# Reshaping a nanobody against a STAS domain

The starting design is a 123-residue nanobody that rests all three binding loops, CDR1 to CDR3, on a STAS domain-containing protein from Acidobacteriota. Every structure and binding outcome here is computed, not measured.

Target: MLTIGKRFEEAGAVTLSLAGKFSGGCIGELRRAIDAARRKHQQVVIDLGEVTLIDRPCLQFLADQIRRDIKLVNCPEYIQPWICRESSG

Starting nanobody: QVQLQESGGGLVQAGDSLRLSCAASGRTDGILGMGWFRQAPGKEREFVAASAYRTHYADSVKGRFTISRNNAKNTVYLQMNSLKPEDTAVYYCVAPEALTPLPYSDESIYDYWGQGTQVTVSS

In silico complex, binder last:
Amino acid sequence: MLTIGKRFEEAGAVTLSLAGKFSGGCIGELRRAIDAARRKHQQVVIDLGEVTLIDRPCLQFLADQIRRDIKLVNCPEYIQPWICRESSG
Amino acid sequence: QVQLQESGGGLVQAGDSLRLSCAASGRTDGILGMGWFRQAPGKEREFVAASAYRTHYADSVKGRFTISRNNAKNTVYLQMNSLKPEDTAVYYCVAPEALTPLPYSDESIYDYWGQGTQVTVSS
């Protein structure tokens, strides 16, 4: 189960903190949170520090968001190499 | 759901080489890596090798075994050189459904297991 926390930052940014299992069923909720922030002209930052599992659809989703100017922080080492691989597309 | 099918096992002499293959079928588009475990009679299953972002090997096979992958065919290969009687085991192809922080040698990360193929190395 994935939990999405929201934290408002200075300079109009919002951090979406992900905790738990990030699997394909969770993409819709995260996309809606991202879209809502973008409608408010907020820079979106995704914090992966508490993610304990990620599948390939979610890796691809994050790679797509990076190309759309979303920043990732606290990416765990077990995820980092796969993010570079997926984002090169 | 993913099905794994091993092939290439057999009886060989010590010092010989053997190549195992494992083909994945079904919903293979989510596969992030594939690997091999083995189980000798009366022993616990042990990690052999995995091909994911990088390759990983058990110390007992490092330098003798080489894992490789053909992503277009969803197939992993295990080239086993300089075989020893101690390599005698049933070899299982494995694949995880997702990434976790656990090491590749931890059998609990592997959601899919093949039926196994017997490798017998006579002295």
């Amino acid at each position: 189960m994935l939990t999405i926390g929201k934290r408002f930052e200075e300079a109009g940014a919002v951090t979406l903190s992900l905790a738990g299992k990030f699997s394909g069923g969770c993409i819709g909720e995260l996309r809606r949170a991202i879209d809502a922030a973008r409608r408010k002209h907020q820079q979106v930052v995704i914090d992966l520090g508490e993610v304990t599992l990620i599948d390939r659809p979610c890796l691809q989703f994050l790679a797509d968001q990076i190309r759309r100017d979303i920043k990732l922080v606290n990416c765990p080492e077990y995820i980092q190499p796969w993010i570079c691989r997926e984002s090169s597309g | 759901q993913v099905q794994l099918q091993e092939s290439g096992g057999g009886l060989v002499q010590a010092g010989d080489s053997l190549r195992l293959s494992c083909a994945a079928s079904g919903r293979t588009d989510g596969i992030l890596g594939m690997g091999w475990f083995r189980q000798a009679p009366g022993k616990e299953r042990e990690f052999v090798a995995a091909s994911a972002y990088r390759t990983h090997y058990a110390d007992s096979v490092k330098g003798r075994f080489t894992i490789s992958r053909n992503n277009a065919k969803n197939t992993v290969y295990l080239q086993m050189n300089s075989l020893k009687p101690e390599d005698t085991a049933v070899y299982y192809c494995v694949a995880p459904e997702a990434l976790t922080p656990l090491p590749y040698s931890d059998e609990s990360i592997y959601d899919y297991w093949g039926q196994g193929t017997q490798v017998t190395v006579s002295s």

Numbering is sequential along each chain, not an antibody scheme. In CDR1, Ile31 makes a backbone hydrogen bond to the target's Arg56, while Leu32 lies against its Arg56, Leu59 and Trp82. In CDR2, Ala52 and Tyr53 also meet that tryptophan, and Tyr53 reaches the target's Pro81. CDR3 residues 98 to 101 cover the target's Leu53, Ile54, Asp55 and Tyr78, with Leu99 extending to its Trp82.

Replacements are always in the nanobody. Each mutant is built from, and compared with, the incumbent: the best design so far.

## The contacts with the target's Arg56 and Tyr78

Is the Ile31Val, Pro101Asp mutant predicted to bind more tightly than the starting design?

Result: No, far less tightly. No reliable pose emerges. Valine shortens the residue bonded to the target's Arg56, and aspartate puts a charge where proline lay against its Tyr78. Either could be responsible.

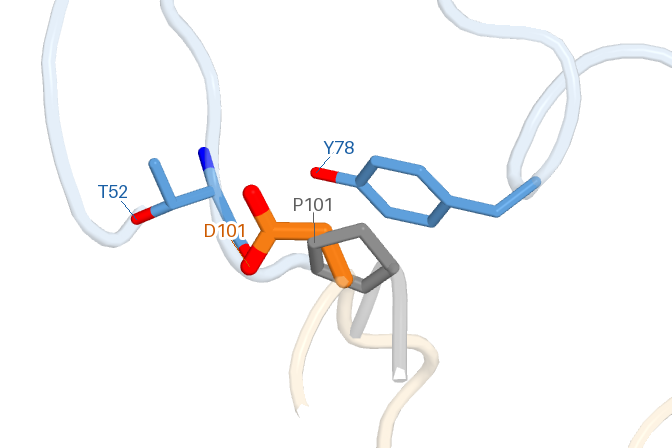
Pro101Asp near the target's Thr52 and Tyr78, with the old side chain gray, the new one orange and target residues blue. Only one of the repeated predictions is pictured each time, with dashes for its possible hydrogen bonds; the text follows the consensus of the predictions, so the two can differ.

## CDR2 and the target's Trp82 helix

Is predicted binding lower or higher after Tyr53Asp?

Result: Higher, and this becomes the incumbent. Aspartate keeps tyrosine's contacts with the target's Pro81 and Trp82 and adds a backbone hydrogen bond to its Arg85, whose positive charge may suit an acidic neighbor. The nanobody's Asp29 also gains a backbone hydrogen bond to the target's Arg56, and Pro101 reaches the target's Thr52, so the benefit may be spread out.

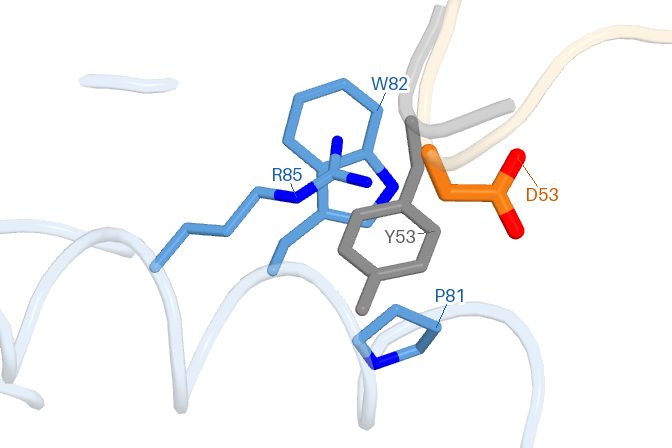
Tyr53Asp beside the target's Pro81, Trp82 and Arg85.

Does Ala52Gly with Asp53Phe look like a gain or a loss for binding?

Result: A large predicted loss. Glycine removes the methyl group beside the target's Trp82, and phenylalanine replaces the residue bonded to its Arg85. With no dependable pose, the cause stays open.

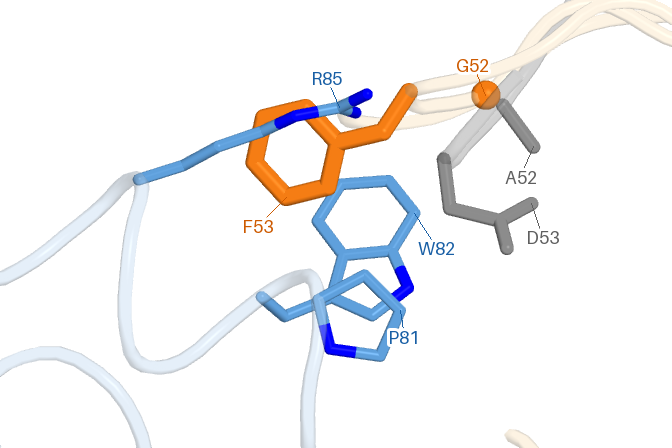
Asp53Phe and Ala52Gly laid onto the incumbent's pose, by the target's Pro81, Trp82 and Arg85.

Should the Asp53Phe, Pro96Leu mutant bind more tightly than the incumbent?

Result: Yes, more tightly in the model, and both replacements carry forward. Phe53 gives up the hydrogen bond but lies against the target's Pro81, Trp82 and Arg85, all plausible partners for an aromatic ring. Position 96 has no lasting target contact before or after, though leucine could alter how CDR3 sits. Neither replacement can take sole credit.

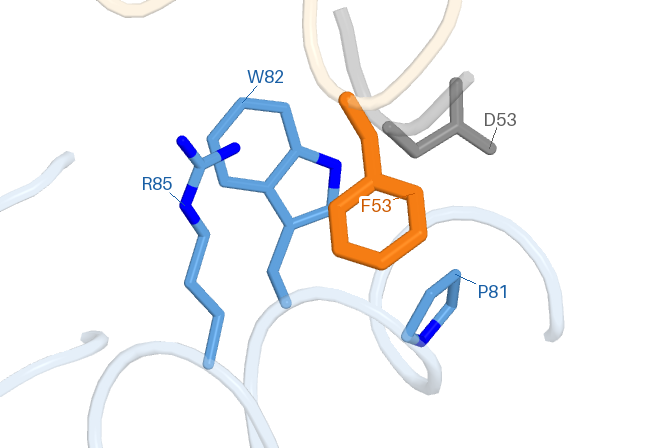
Asp53Phe with the target's Pro81, Trp82 and Arg85.

Is modelled binding lower or higher after Leu32Glu, Ala52Lys, Phe53Tyr and Pro101Thr?

Result: Much lower. The model cannot settle on a pose. Two charged side chains replace nonpolar ones that touched the target's Trp82, which may be costly, but its Pro81 and Tyr78 get new partners too.

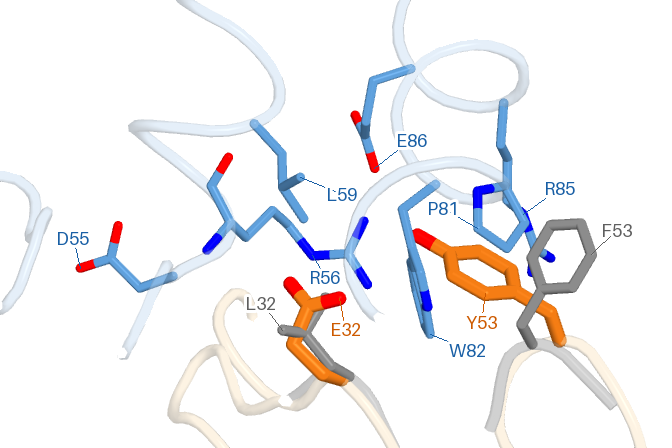
Leu32Glu and Phe53Tyr laid onto the incumbent's pose, near target residues including Arg56, Leu59, Trp82 and Arg85.

## Around the edges of the site

Is the combination of Ala52Gly, Thr55Pro, Glu97Val and Leu102Glu a likely gain or loss?

Result: A predicted gain, and all four enter the incumbent. Gly52 only grazes the target's Trp82, and position 97 still just brushes its Asp55 and Arg56. Nanobody positions 55 and 102 make no persistent target contact either way. Phe53 gains a backbone hydrogen bond to the target's Arg85, while Asp29 loses its own to Arg56.

These contacts explain little, and a change in loop shape is only a possibility. Notably, Gly52 and Phe53 fared badly together earlier, so their effect appears to depend on the surrounding sequence.

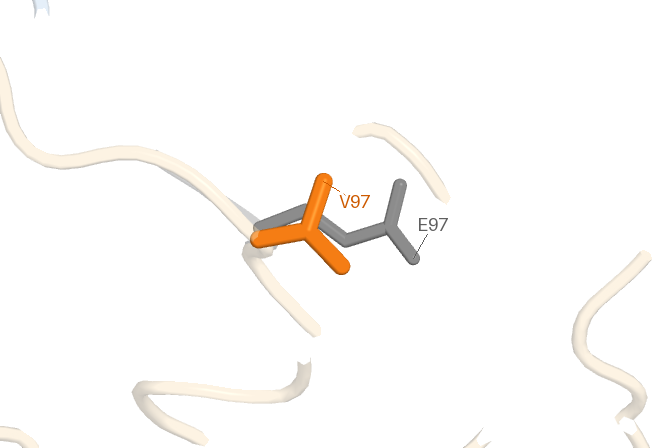
Glu97Val, with no target residue close enough to draw.

Is the Gly52Leu, Thr100Tyr mutant expected to bind more tightly?

Result: No, less tightly. Leu52 sits against the target's Trp82 and makes a backbone hydrogen bond to its Arg85, while Tyr100 keeps threonine's contact with the target's Leu53. Asp29 and Leu32 gain backbone hydrogen bonds to the target's Arg56 and Arg85, respectively.

However, Phe53 loses both its packing and its bond with that Arg85, which now lies near the nanobody's Arg69. The lost contact and the like charges may outweigh the new bonds.

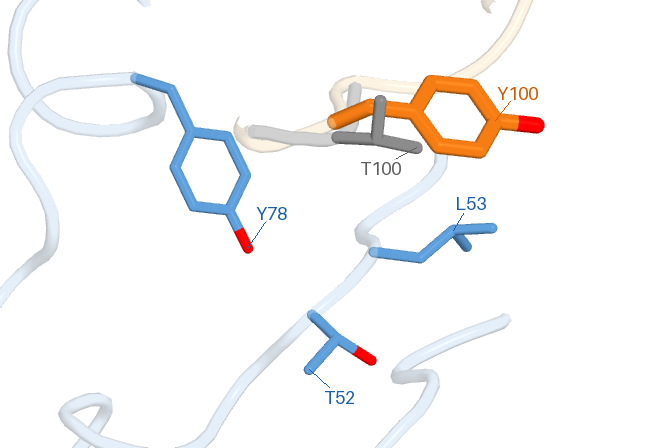
Thr100Tyr near the target's Thr52, Leu53 and Tyr78.

Is computed binding lower or higher after Ile31Arg?

Result: Far lower. This single replacement leaves no credible pose. Ile31's hydrogen bond to the target's Arg56 runs through backbone, yet its side chain evidently matters. Repulsion between the arginines is one possibility, and losing isoleucine's support for the loop is another.

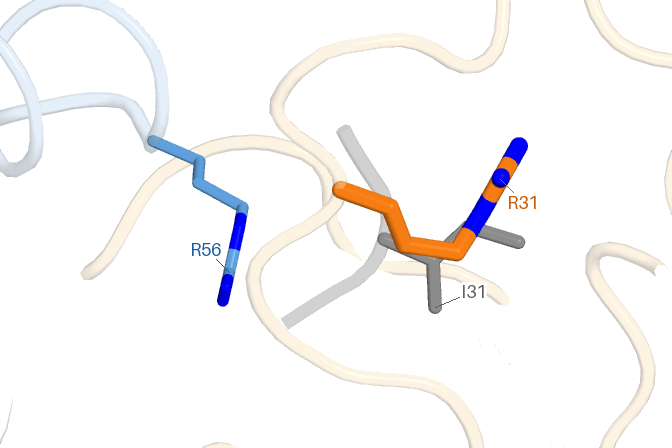
Ile31Arg beside the target's Arg56.

Do Gly52Ala, Phe53Tyr, Val97Glu and Glu102Lys add up to a gain or a loss?

Result: A predicted wash, so the incumbent stays. Ala52 contacts the target's Trp82 and makes a backbone hydrogen bond to its Arg85, while Tyr53 keeps the target's Pro81 and Trp82 but leaves that arginine. Position 97 remains marginal, and 102 has no steady partner. The nanobody's Asp29 and Tyr104 gain hydrogen bonds to the target's Arg56 and Trp82, respectively. The trades may simply cancel.

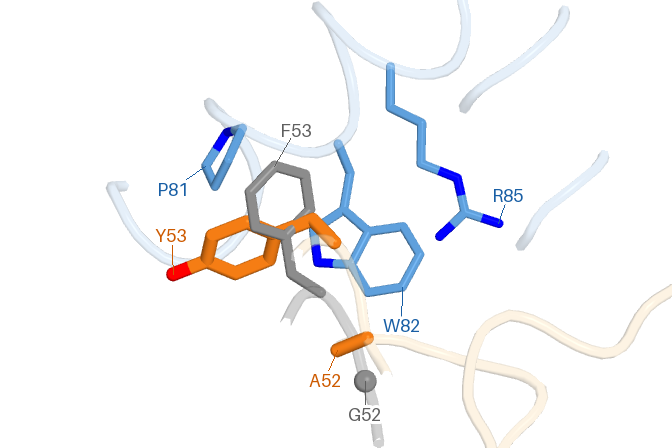
Phe53Tyr and Gly52Ala by the target's Pro81, Trp82 and Arg85.

## The loops flanking the target's Arg56

Is tighter binding predicted with Asp29Ser, Phe53Thr, Ala98Pro and Leu99Gly?

Result: No, far weaker binding. No trustworthy pose forms. In the incumbent, Leu99 pairs backbone to backbone with the target's Ile54 and nestles among its Ile54, Leu59, Tyr78 and Trp82. Glycine removes that side chain, proline constrains the adjacent backbone, and threonine takes away the ring at 53. Any could matter, while Asp29 had only a glancing contact.

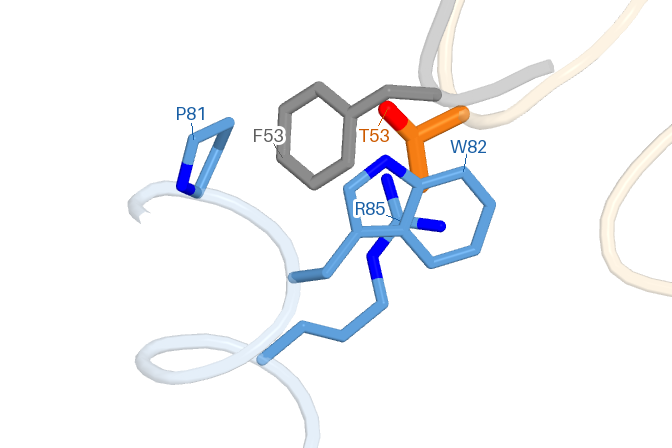
Phe53Thr laid onto the incumbent's pose, beside the target's Pro81, Trp82 and Arg85.

Is expected binding lower or higher after Gly30Glu, Ile31Glu, Leu32Asp and Phe53Val?

Result: Much lower, with no convincing pose. Three acids near the target's Arg56 might seem attractive, but Leu32 also covered its Leu59 and Trp82. Lost hydrophobic packing, here and at nanobody position 53, may cost more than charge can repay.

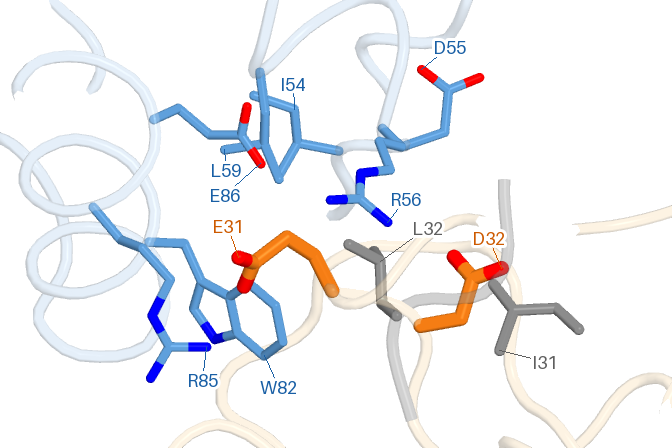
Leu32Asp and Ile31Glu laid onto the incumbent's pose, near target residues including Arg56, Leu59 and Trp82.

Does Asp29Asn with Gly30Asp look like a gain or a loss?

Result: Neither in the prediction, and it is not carried forward. Both positions originally just skim the target's Arg56. Asn29 now makes a backbone hydrogen bond to it, and Asp30 brushes it and the target's Pro57. This edge of CDR1 seems to accept polar changes without rewarding them.

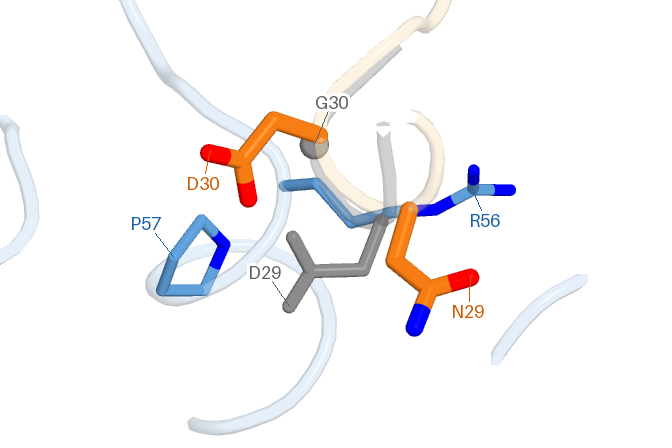
Asp29Asn and Gly30Asp by the target's Arg56 and Pro57.

## CDR3 and the target's hydrophobic patch

Should the Phe53Tyr, Leu99Asn mutant bind more tightly than the incumbent?

Result: No, far less tightly in the model, which finds no reliable pose. Tyr53 appeared in an earlier mutant that held level, so suspicion falls on Asn99. It is close to leucine in size but brings a polar amide to the patch around the target's Ile54 and Leu59.

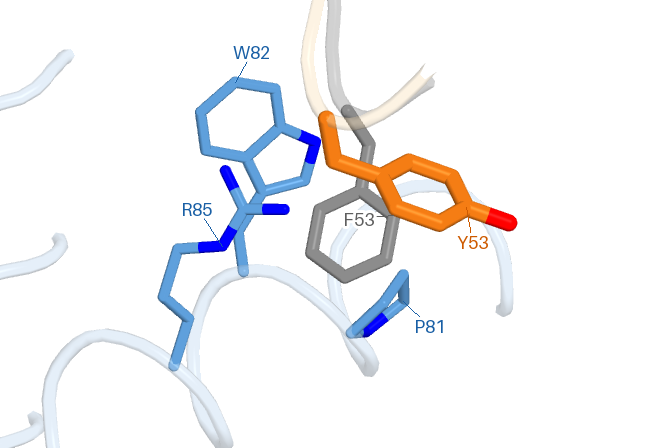
Phe53Tyr laid onto the incumbent's pose, with the target's Pro81, Trp82 and Arg85.

Is predicted binding lower or higher after Ile31Met, Gly52Leu, Leu99Tyr and Tyr104Ile?

Result: Far lower. The pose is uncertain, and blame cannot be assigned. The replacements affect the residue bonded to the target's Arg56 and three that touch its Trp82, Leu99 firmly and Gly52 and Tyr104 lightly.

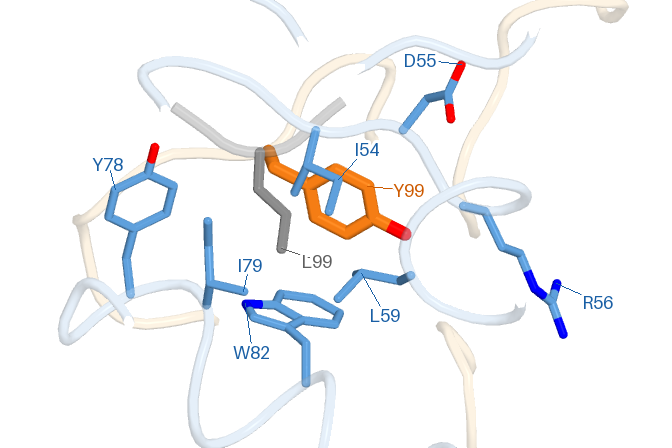
Leu99Tyr among target residues including Ile54, Leu59, Tyr78 and Trp82.

Is Leu99Tyr by itself a likely gain or loss?

Result: A large predicted loss. This replacement alone is enough to leave no dependable pose. The broad, rigid ring probably cannot fit where leucine does while preserving the backbone pairing with the target's Ile54.

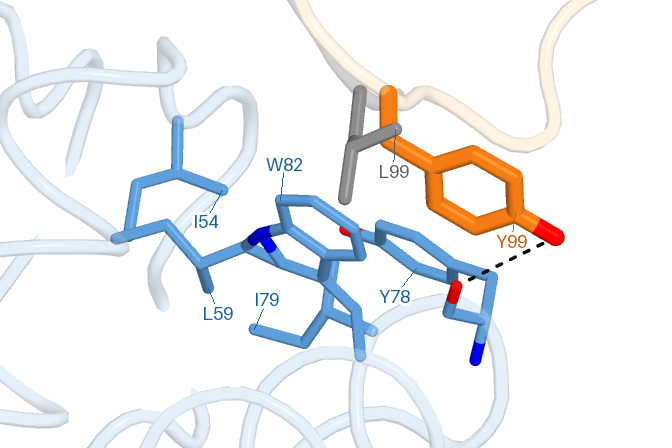
Leu99Tyr with the target's Ile54, Leu59, Tyr78, Ile79 and Trp82.

Is the Ile31Val, Leu99Phe mutant expected to bind more tightly?

Result: No, far less tightly, without a settled pose. Phenylalanine lacks tyrosine's hydroxyl, which hints that the ring itself fits the patch poorly. However, Ile31Val was also in an earlier large loss and may contribute.

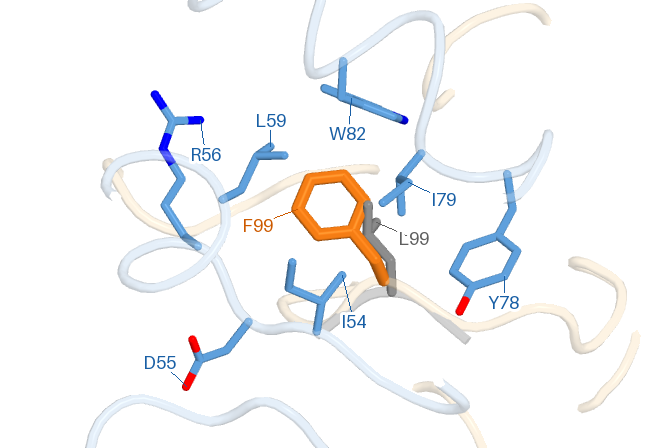
Leu99Phe among target residues including Ile54, Leu59, Tyr78 and Trp82.

Is modelled binding lower or higher after Leu32Ala, Phe53Gln, Leu99Tyr and Thr100His?

Result: Much lower, with no credible pose. The nanobody loses both leucines against the target's Leu59 and Trp82, the ring against its Pro81 and the threonine against its Leu53. Leu99Tyr is damaging alone, so this says little about the other three.

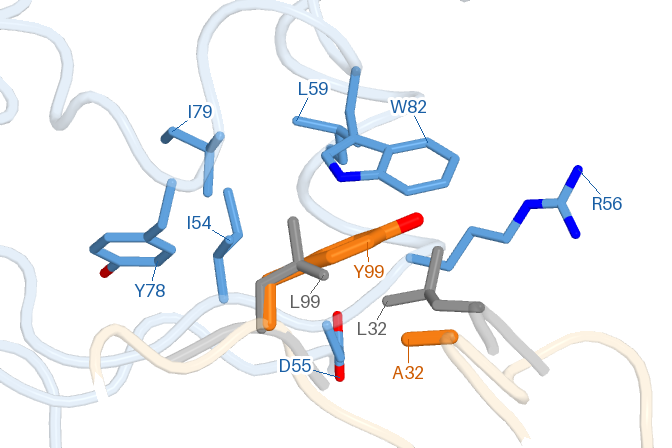
Leu99Tyr and Leu32Ala near target residues including Arg56, Leu59, Tyr78 and Trp82.

## What this target wants from a binder

The best design carries Ala52Gly, Tyr53Phe, Thr55Pro, Pro96Leu, Glu97Val and Leu102Glu. It is predicted to bind far better than the start, with a confidently modelled interface.

Final nanobody: QVQLQESGGGLVQAGDSLRLSCAASGRTDGILGMGWFRQAPGKEREFVAASGFRPHYADSVKGRFTISRNNAKNTVYLQMNSLKPEDTAVYYCVALVALTPEPYSDESIYDYWGQGTQVTVSS

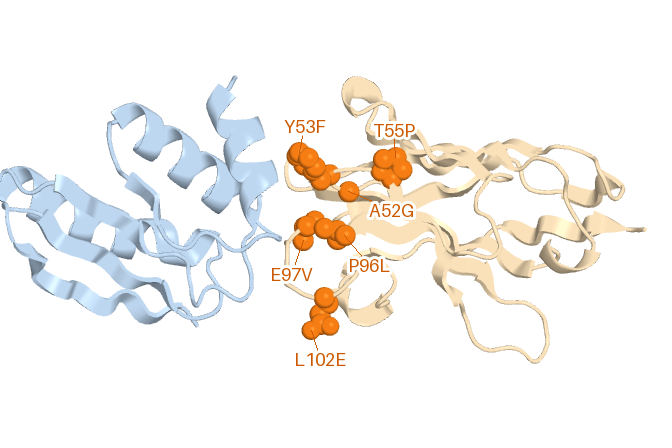
The whole final complex, with the target pale blue, the nanobody pale orange and side chains that differ from the start as orange spheres.

The predictions favor leucine at nanobody position 99, paired with the backbone of the target's Ile54 and packed among its Leu59, Tyr78 and Trp82. They also favor keeping Ile31 by the target's Arg56, and Leu32 over its Leu59 and Trp82. Every mutant altering one of these three fares far worse, though only Leu99Tyr and Ile31Arg are tested alone.

Nanobody position 53 is more accommodating. Phenylalanine covers the target's Pro81, Trp82 and Arg85 in the best design, but aspartate and tyrosine each serve in some settings. Its neighbor at 52 is best kept small, as glycine or alanine. Ala98, Thr100 and Pro101 complete the interface along the target's Thr52, Leu53, Asp55 and Tyr78, and no improved mutant changes them.

The predictions argue against aromatic, polar or absent side chains at 99, charges at 31 and 32, and probably crowding the target's Arg85 with another positive charge. An extra hydrogen bond does not reliably improve predicted binding, so preserving the close hydrophobic fit comes first.